The target is a DUF3168 domain-containing protein from Bacteroides thetaiotaomicron.

Target sequence: MSHYEASKEIRGVLLDDASIMEAVGDNVFPLVADEGTEGDYITLQRDGFIQDTTKMGVARRDPYVYVCVVSADSQRSQDIAGLVVKALEGRYTDPEMEIRLEDDTEEYEAGKYIQVMKFLVRL

Starting nanobody, numbered sequentially along the chain: QLQLVESGGGLVQAGGSLRLSCTASGFSKTMGWFRQGPGKEREFVASIYVKLGLMYYADSVKGRFTISRDNAKNTLYLQMNSLKSEDTAVYYCAATDRFLFFGDLRPENFDYWGKGTRVTVSS

All structures and effects on binding are a prediction model's presumably reasonable guesses, and none has been measured.

The first variant carries L54R in the binder's CDR2, where leucine lies against target D47 and Y66. The substitution is expected to reduce affinity, so the starting nanobody remains the parent sequence. Arginine keeps the Y66 contact and hydrogen-bonds to target Q45, while binder Y56 loses its own bond to Q45. No salt bridge forms with D47, so the new charge probably goes uncompensated.

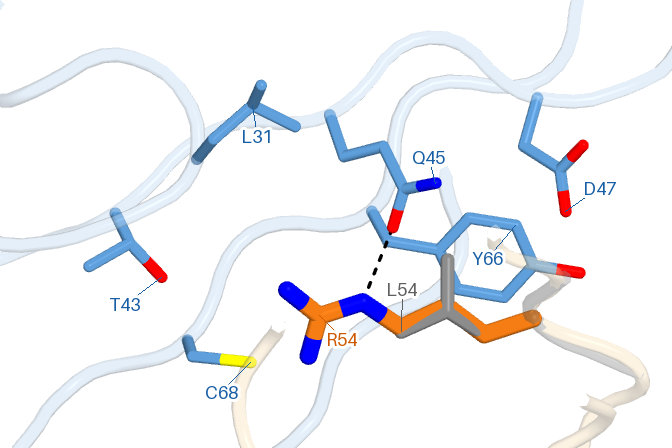
L54R near target Q45, D47 and Y66, with the old side chain gray, the new one orange and target residues blue. In every panel, a dashed line is a polar contact in that particular model; a bond that most other predictions lack is treated as absent in the text.

Y49R replaces a CDR2 tyrosine that rests on target strand residues T105 and E107 and hydrogen-bonds to the latter. This is expected to hurt binding severely and is not kept. The variant cannot be placed reliably on the target. Although arginine could in principle pair with E107, a flexible, charged chain may be a poor replacement for a flat ring.

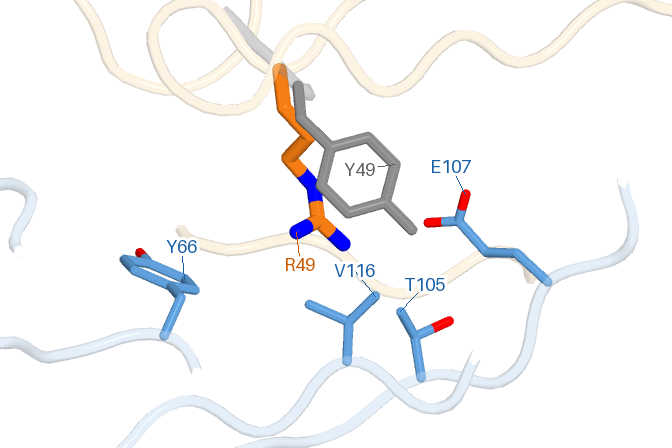
Y49R with target Y66, T105, E107 and V116.

Y49R/G103T combines the same substitution with a change in CDR3, where glycine only grazes target V32. Predicted affinity falls far below that of the parent sequence, which is retained. No dependable binding mode emerges. Threonine does not rescue the arginine variant, but its own effect is unknown.

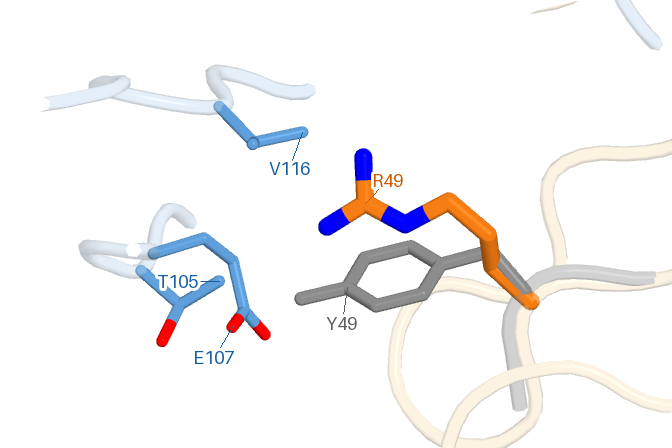
Y49R, with the variant laid onto the earlier design's pose, beside target T105, E107 and V116.

F102Y adds a hydroxyl to the CDR3 ring that contacts V32 in a target loop. It is expected to enhance affinity and enters the parent sequence. The tyrosine itself only brushes V32. Elsewhere, binder Y49 trades packing on target T105 for a hydrogen bond and reaches target V116, while binder L54 gains contact with target Q45. Any benefit may therefore come indirectly, from how CDR2 settles.

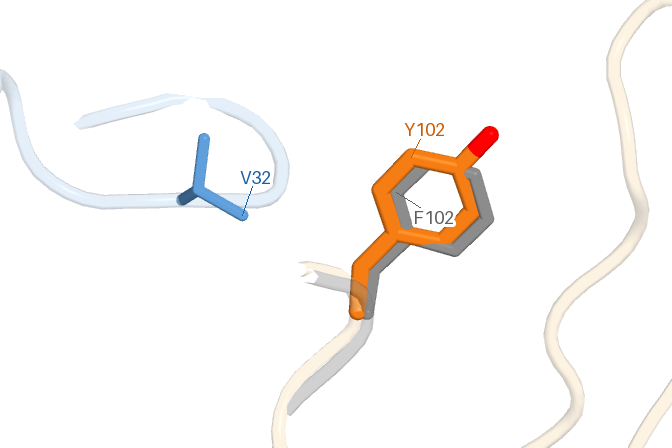
F102Y beside target V32.

L52D alters a CDR2 leucine that nestles against target D103, D104, T105 and V116, with backbone hydrogen bonds to target Y66 and K118. A large loss of affinity is expected, and leucine stays. Aspartate preserves the backbone bonds but packs only against Y66, and binder Y49 loses its T105 bond and V116 contact. The carboxylate probably suffers both from covering less surface and from lying near acidic target residues.

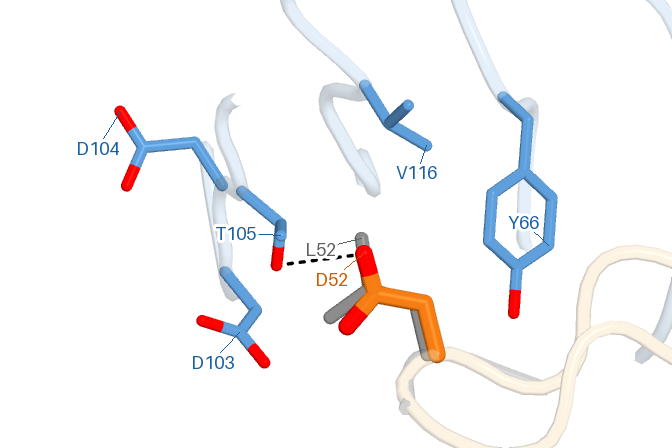
L52D among target Y66, D103, D104, T105 and V116.

L52I exchanges the same leucine, seated on target D103 to T105 and V116, for its isomer. This too is expected to hurt binding greatly and is discarded. Isoleucine touches much of the same patch but loses target D104 and the backbone bond to K118, and binder Y49 again gives up its T105 bond and V116 contact. Hydrophobicity alone seems insufficient, perhaps because branching next to the backbone changes how the loop sits.

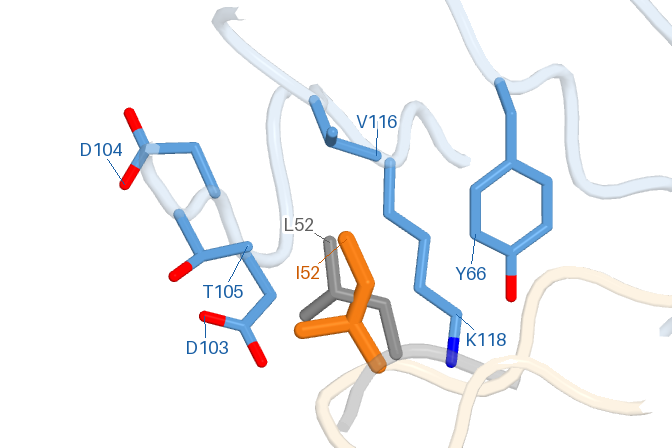
L52I among target Y66, D103, D104, T105, V116 and K118.

K51Y/F101V changes a CDR2 lysine that touches target T105 and forms a salt bridge with E107, together with a CDR3 phenylalanine that covers target C68, V70 and I114. The pair is expected to reduce affinity and is not carried forward. Tyrosine keeps the T105 contact without the salt bridge, valine makes no lasting contact, and binder Y49 leaves target V116. Either the lost charge pair or the uncovered hydrophobic patch could be responsible.

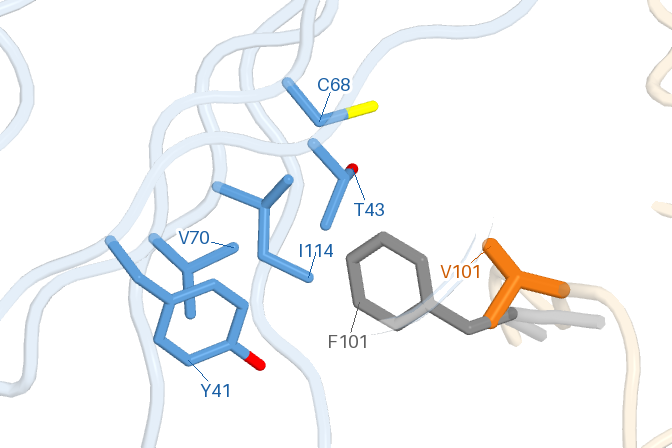
F101V with target Y41, C68, V70 and I114.

L54M puts methionine in place of the binder leucine that now contacts target Q45, D47 and Y66. The change is expected to help, and it joins F102Y in the parent sequence. Methionine stays against Q45 and Y66, leaves D47 and adds a backbone hydrogen bond to Y66. Its flexible, unbranched chain may let the backbone approach the target strand more favorably.

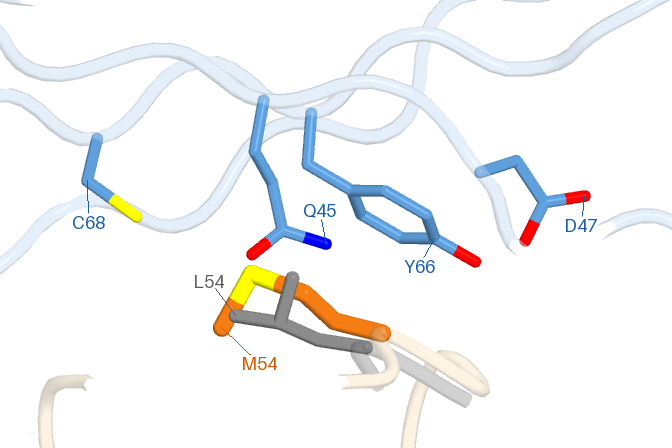
L54M beside target Q45, D47, Y66 and C68.

In CDR3, R98Y replaces an arginine that lies along target E109 and forms a salt bridge with it. Weaker binding is predicted, so arginine is retained. Tyrosine still touches E109, and binder F99 gains packing and a backbone bond there, while binder Y56 loses its bond to target Q45. The added contacts apparently do not make up for the missing charge pair.

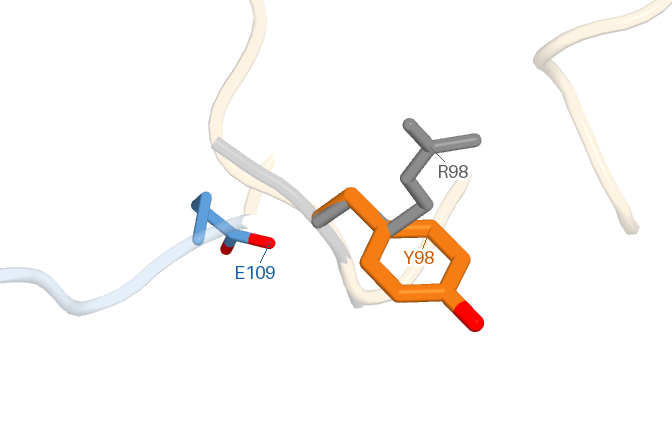
R98Y beside target E109.

L52F/Y56N enlarges the binder leucine on target D103 to T105 and V116, and shortens a binder tyrosine that touches target L31 and Q45 and hydrogen-bonds to Q45. Together they are expected to hurt, and neither is kept. Phenylalanine preserves the leucine's contacts and adds packing on target K118, whereas asparagine keeps only the hydrogen bond. Binder K51 gains a bond to target T105, but binder G53 loses its backbone bond to target Y66. Crowding at position 52 and lost packing at 56 are both plausible causes.

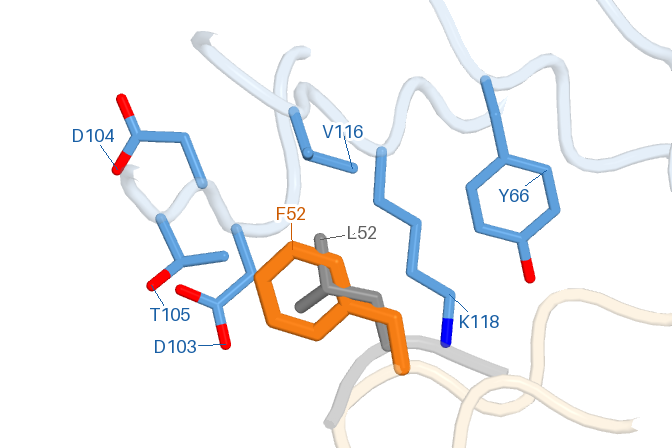
L52F among target Y66, D103, D104, T105, V116 and K118.

R98Y/F101Y places tyrosines at the CDR3 positions that pair with target E109 and cover target C68, V70 and I114. Affinity is expected to drop sharply, leaving the parent sequence unchanged. The modelled complex is too uncertain to assign contacts. Since R98Y alone costs less, F101Y probably adds to the harm, perhaps by pushing a hydroxyl into a nonpolar patch.

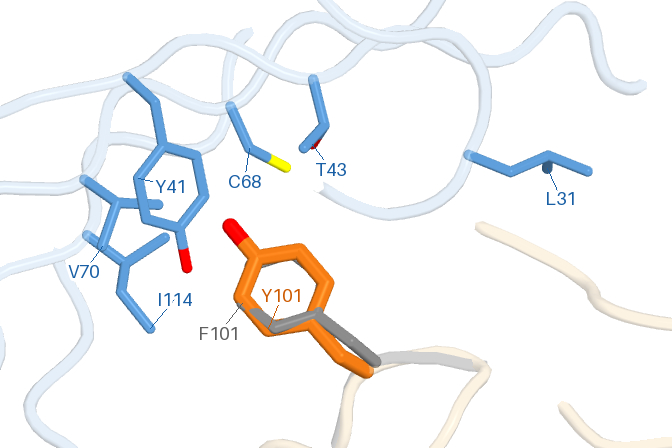
F101Y with target Y41, C68, V70 and I114.

L52H/R98Y changes both the binder leucine on target D103 to T105 and V116 and the arginine paired with target E109. This variant is expected to reduce affinity greatly and is set aside. Its position on the target is unresolved. The loss exceeds that of R98Y alone, suggesting that a polar imidazole suits the leucine's site poorly.

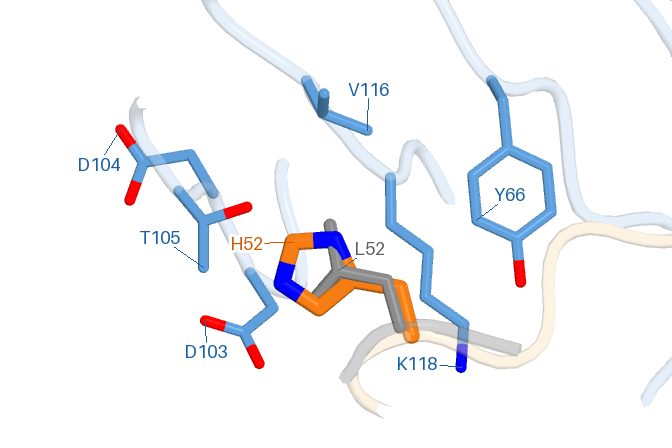
L52H among target Y66, D103, D104, T105, V116 and K118.

G53D/M55P alters a CDR2 glycine with a backbone bond to target Y66, and a methionine that touches target G48 and has a backbone bond to Q45. The combination is expected to enhance affinity, and both substitutions pass into the parent sequence. The backbone bonds persist, and proline rests on target D47 and Y66. Binder M54 reaches target V116, binder F101 exchanges target C68 for E109, and binder Y56 loses its Q45 bond. Replacing glycine and introducing proline could each stiffen the loop, but their contributions cannot be separated.

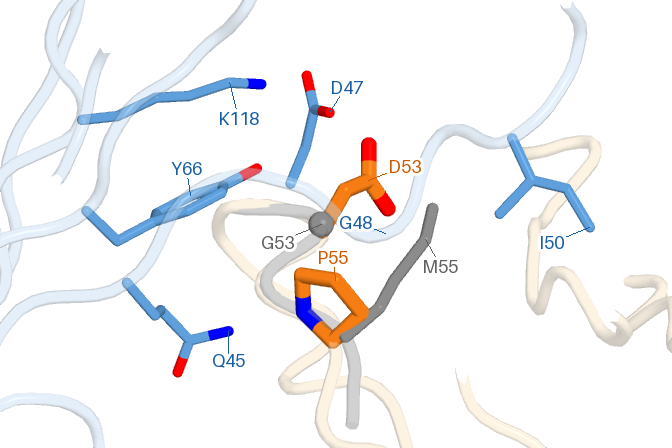
G53D/M55P near target Q45, D47, G48, Y66 and K118.

Y49H introduces a smaller ring where the binder tyrosine hydrogen-bonds to target T105 and E107 and lies against E107 and V116. It is expected to hurt badly, so tyrosine stays. Histidine retains only the E107 bond. Binder K51 also loses its salt bridge, and binder M54 and Y56 lose contact with target Q45. The reach of tyrosine may help position the whole loop.

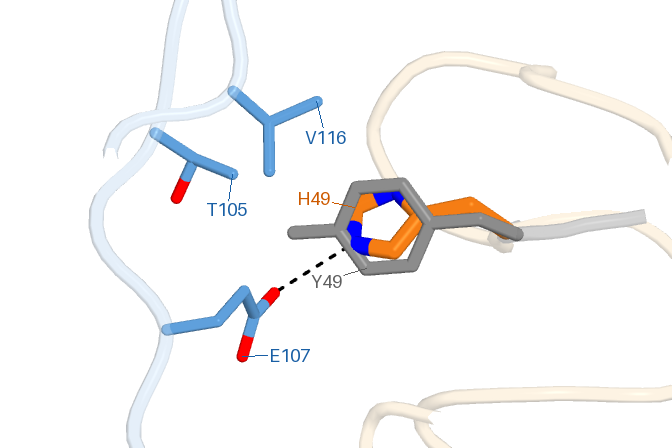
Y49H beside target T105, E107 and V116.

Y102R replaces the CDR3 tyrosine, which in the current parent sequence lies against target L31 and V32. Much weaker binding is predicted, and the variant is dropped. Arginine only skims those residues. Binder Y49 packs against target T105 instead of bonding to it, binder K51 leaves T105, and binder M54 leaves target Q45. This nonpolar target loop likely accommodates a ring better than a charge.

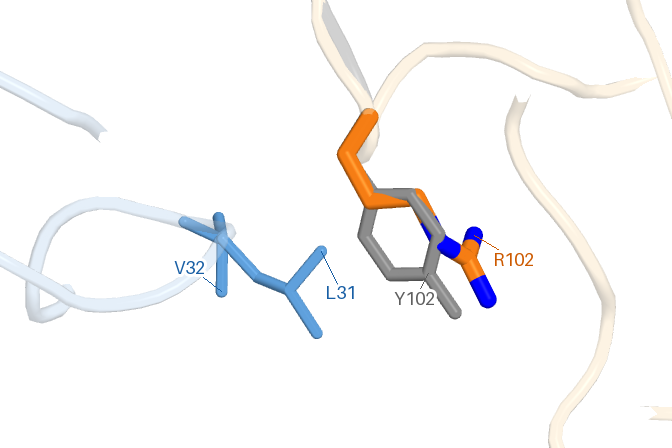
Y102R beside target L31 and V32.

M54L restores the original leucine where the binder methionine now spans target Q45, Y66, C68 and V116. The reversion is expected to reduce affinity and is not adopted. Leucine reaches only Y66, and binder P55, Y56 and Y102 lose contact with target Y66, Q45 and L31, respectively. This supports the idea that a longer, unbranched, nonpolar chain fits here.

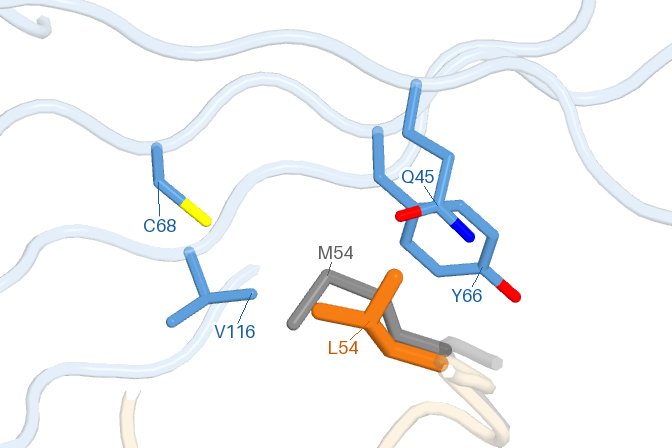
M54L among target Q45, Y66, C68 and V116.

Y49H/L52V shrinks the binder tyrosine on target T105, E107 and V116, along with the leucine on target D103 to T105, V116 and K118. The pair is expected to hurt binding severely, and the parent sequence stands. Histidine contacts only E107, while valine loses V116, K118 and the backbone bond to target Y66. Binder M54 and F101 also part from target Q45 and E109, respectively. Because Y49H alone is already very costly, the share due to valine is unclear.

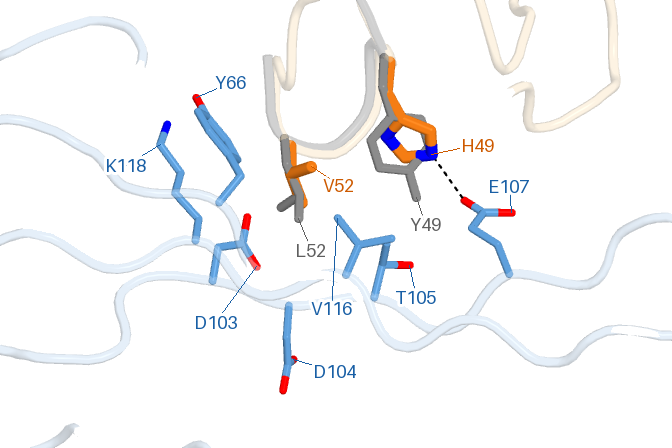
Y49H/L52V with target Y66, D103, T105, E107, V116 and K118.

Y49N puts a short amide in place of the binder ring that links target T105, E107 and V116. A steep fall in affinity is expected, and the substitution is rejected. No trustworthy arrangement of the complex is found. Asparagine can form hydrogen bonds but probably lacks the length and packing surface of tyrosine.

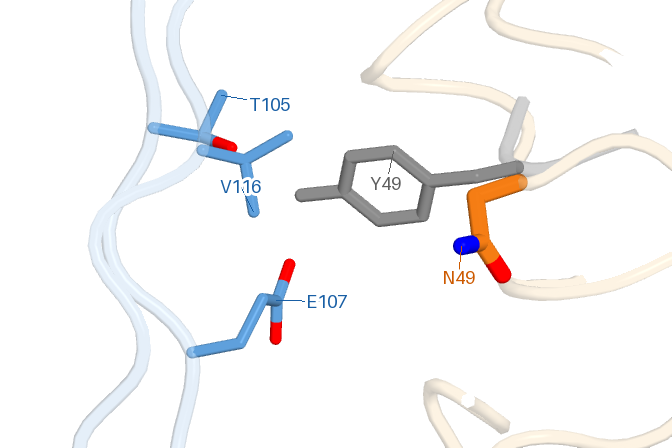
Y49N, with the variant laid onto the earlier design's pose, beside target T105, E107 and V116.

The best design overall carries G53D/L54M/M55P/F102Y. Its interface is modelled with confidence, and it is expected to bind far better than the starting nanobody.

Final sequence: QLQLVESGGGLVQAGGSLRLSCTASGFSKTMGWFRQGPGKEREFVASIYVKLDMPYYADSVKGRFTISRDNAKNTLYLQMNSLKSEDTAVYYCAATDRFLFYGDLRPENFDYWGKGTRVTVSS

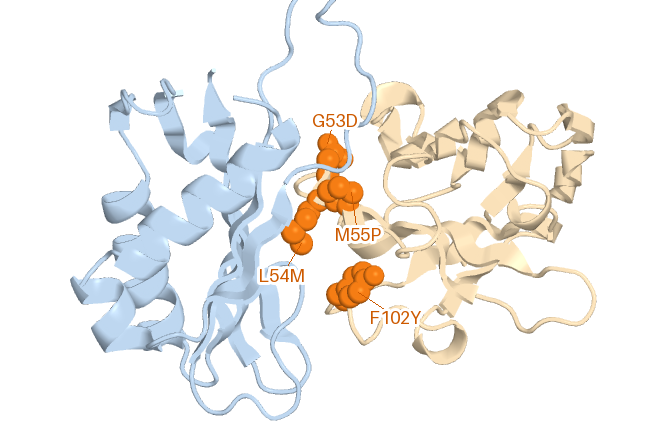
The whole final complex, with the target pale blue, the binder pale orange and side chains that differ from the start as orange spheres.

Against this target, the predictions favor a binder that covers the strands with closely fitted aromatic and aliphatic side chains from CDR2 and CDR3. In CDR2 they favor tyrosine at 49, bonded to target T105 and E107, and leucine at 52, against target D103 to T105, V116 and K118. Methionine is preferred to leucine or arginine at 54. Binder D53 and P55 are supported as a pair, in a stretch that makes backbone bonds to target Q45, Y66 and K118.

In CDR3, the predictions favor phenylalanine at 101 over target V70 and I114, although it is changed only alongside other positions, and tyrosine at 102 beside target L31 and V32. Positive charge appears useful where it has a partner, as with binder R98 at target E109, and possibly binder K29 and K51 at target E107. Binder K29, T66 and F99 contact the target but are never varied. The predictions argue against arginine or smaller polar residues at 49, aspartate or β-branching at 52, arginine at 54 or 102, and loss of the salt bridge at 98.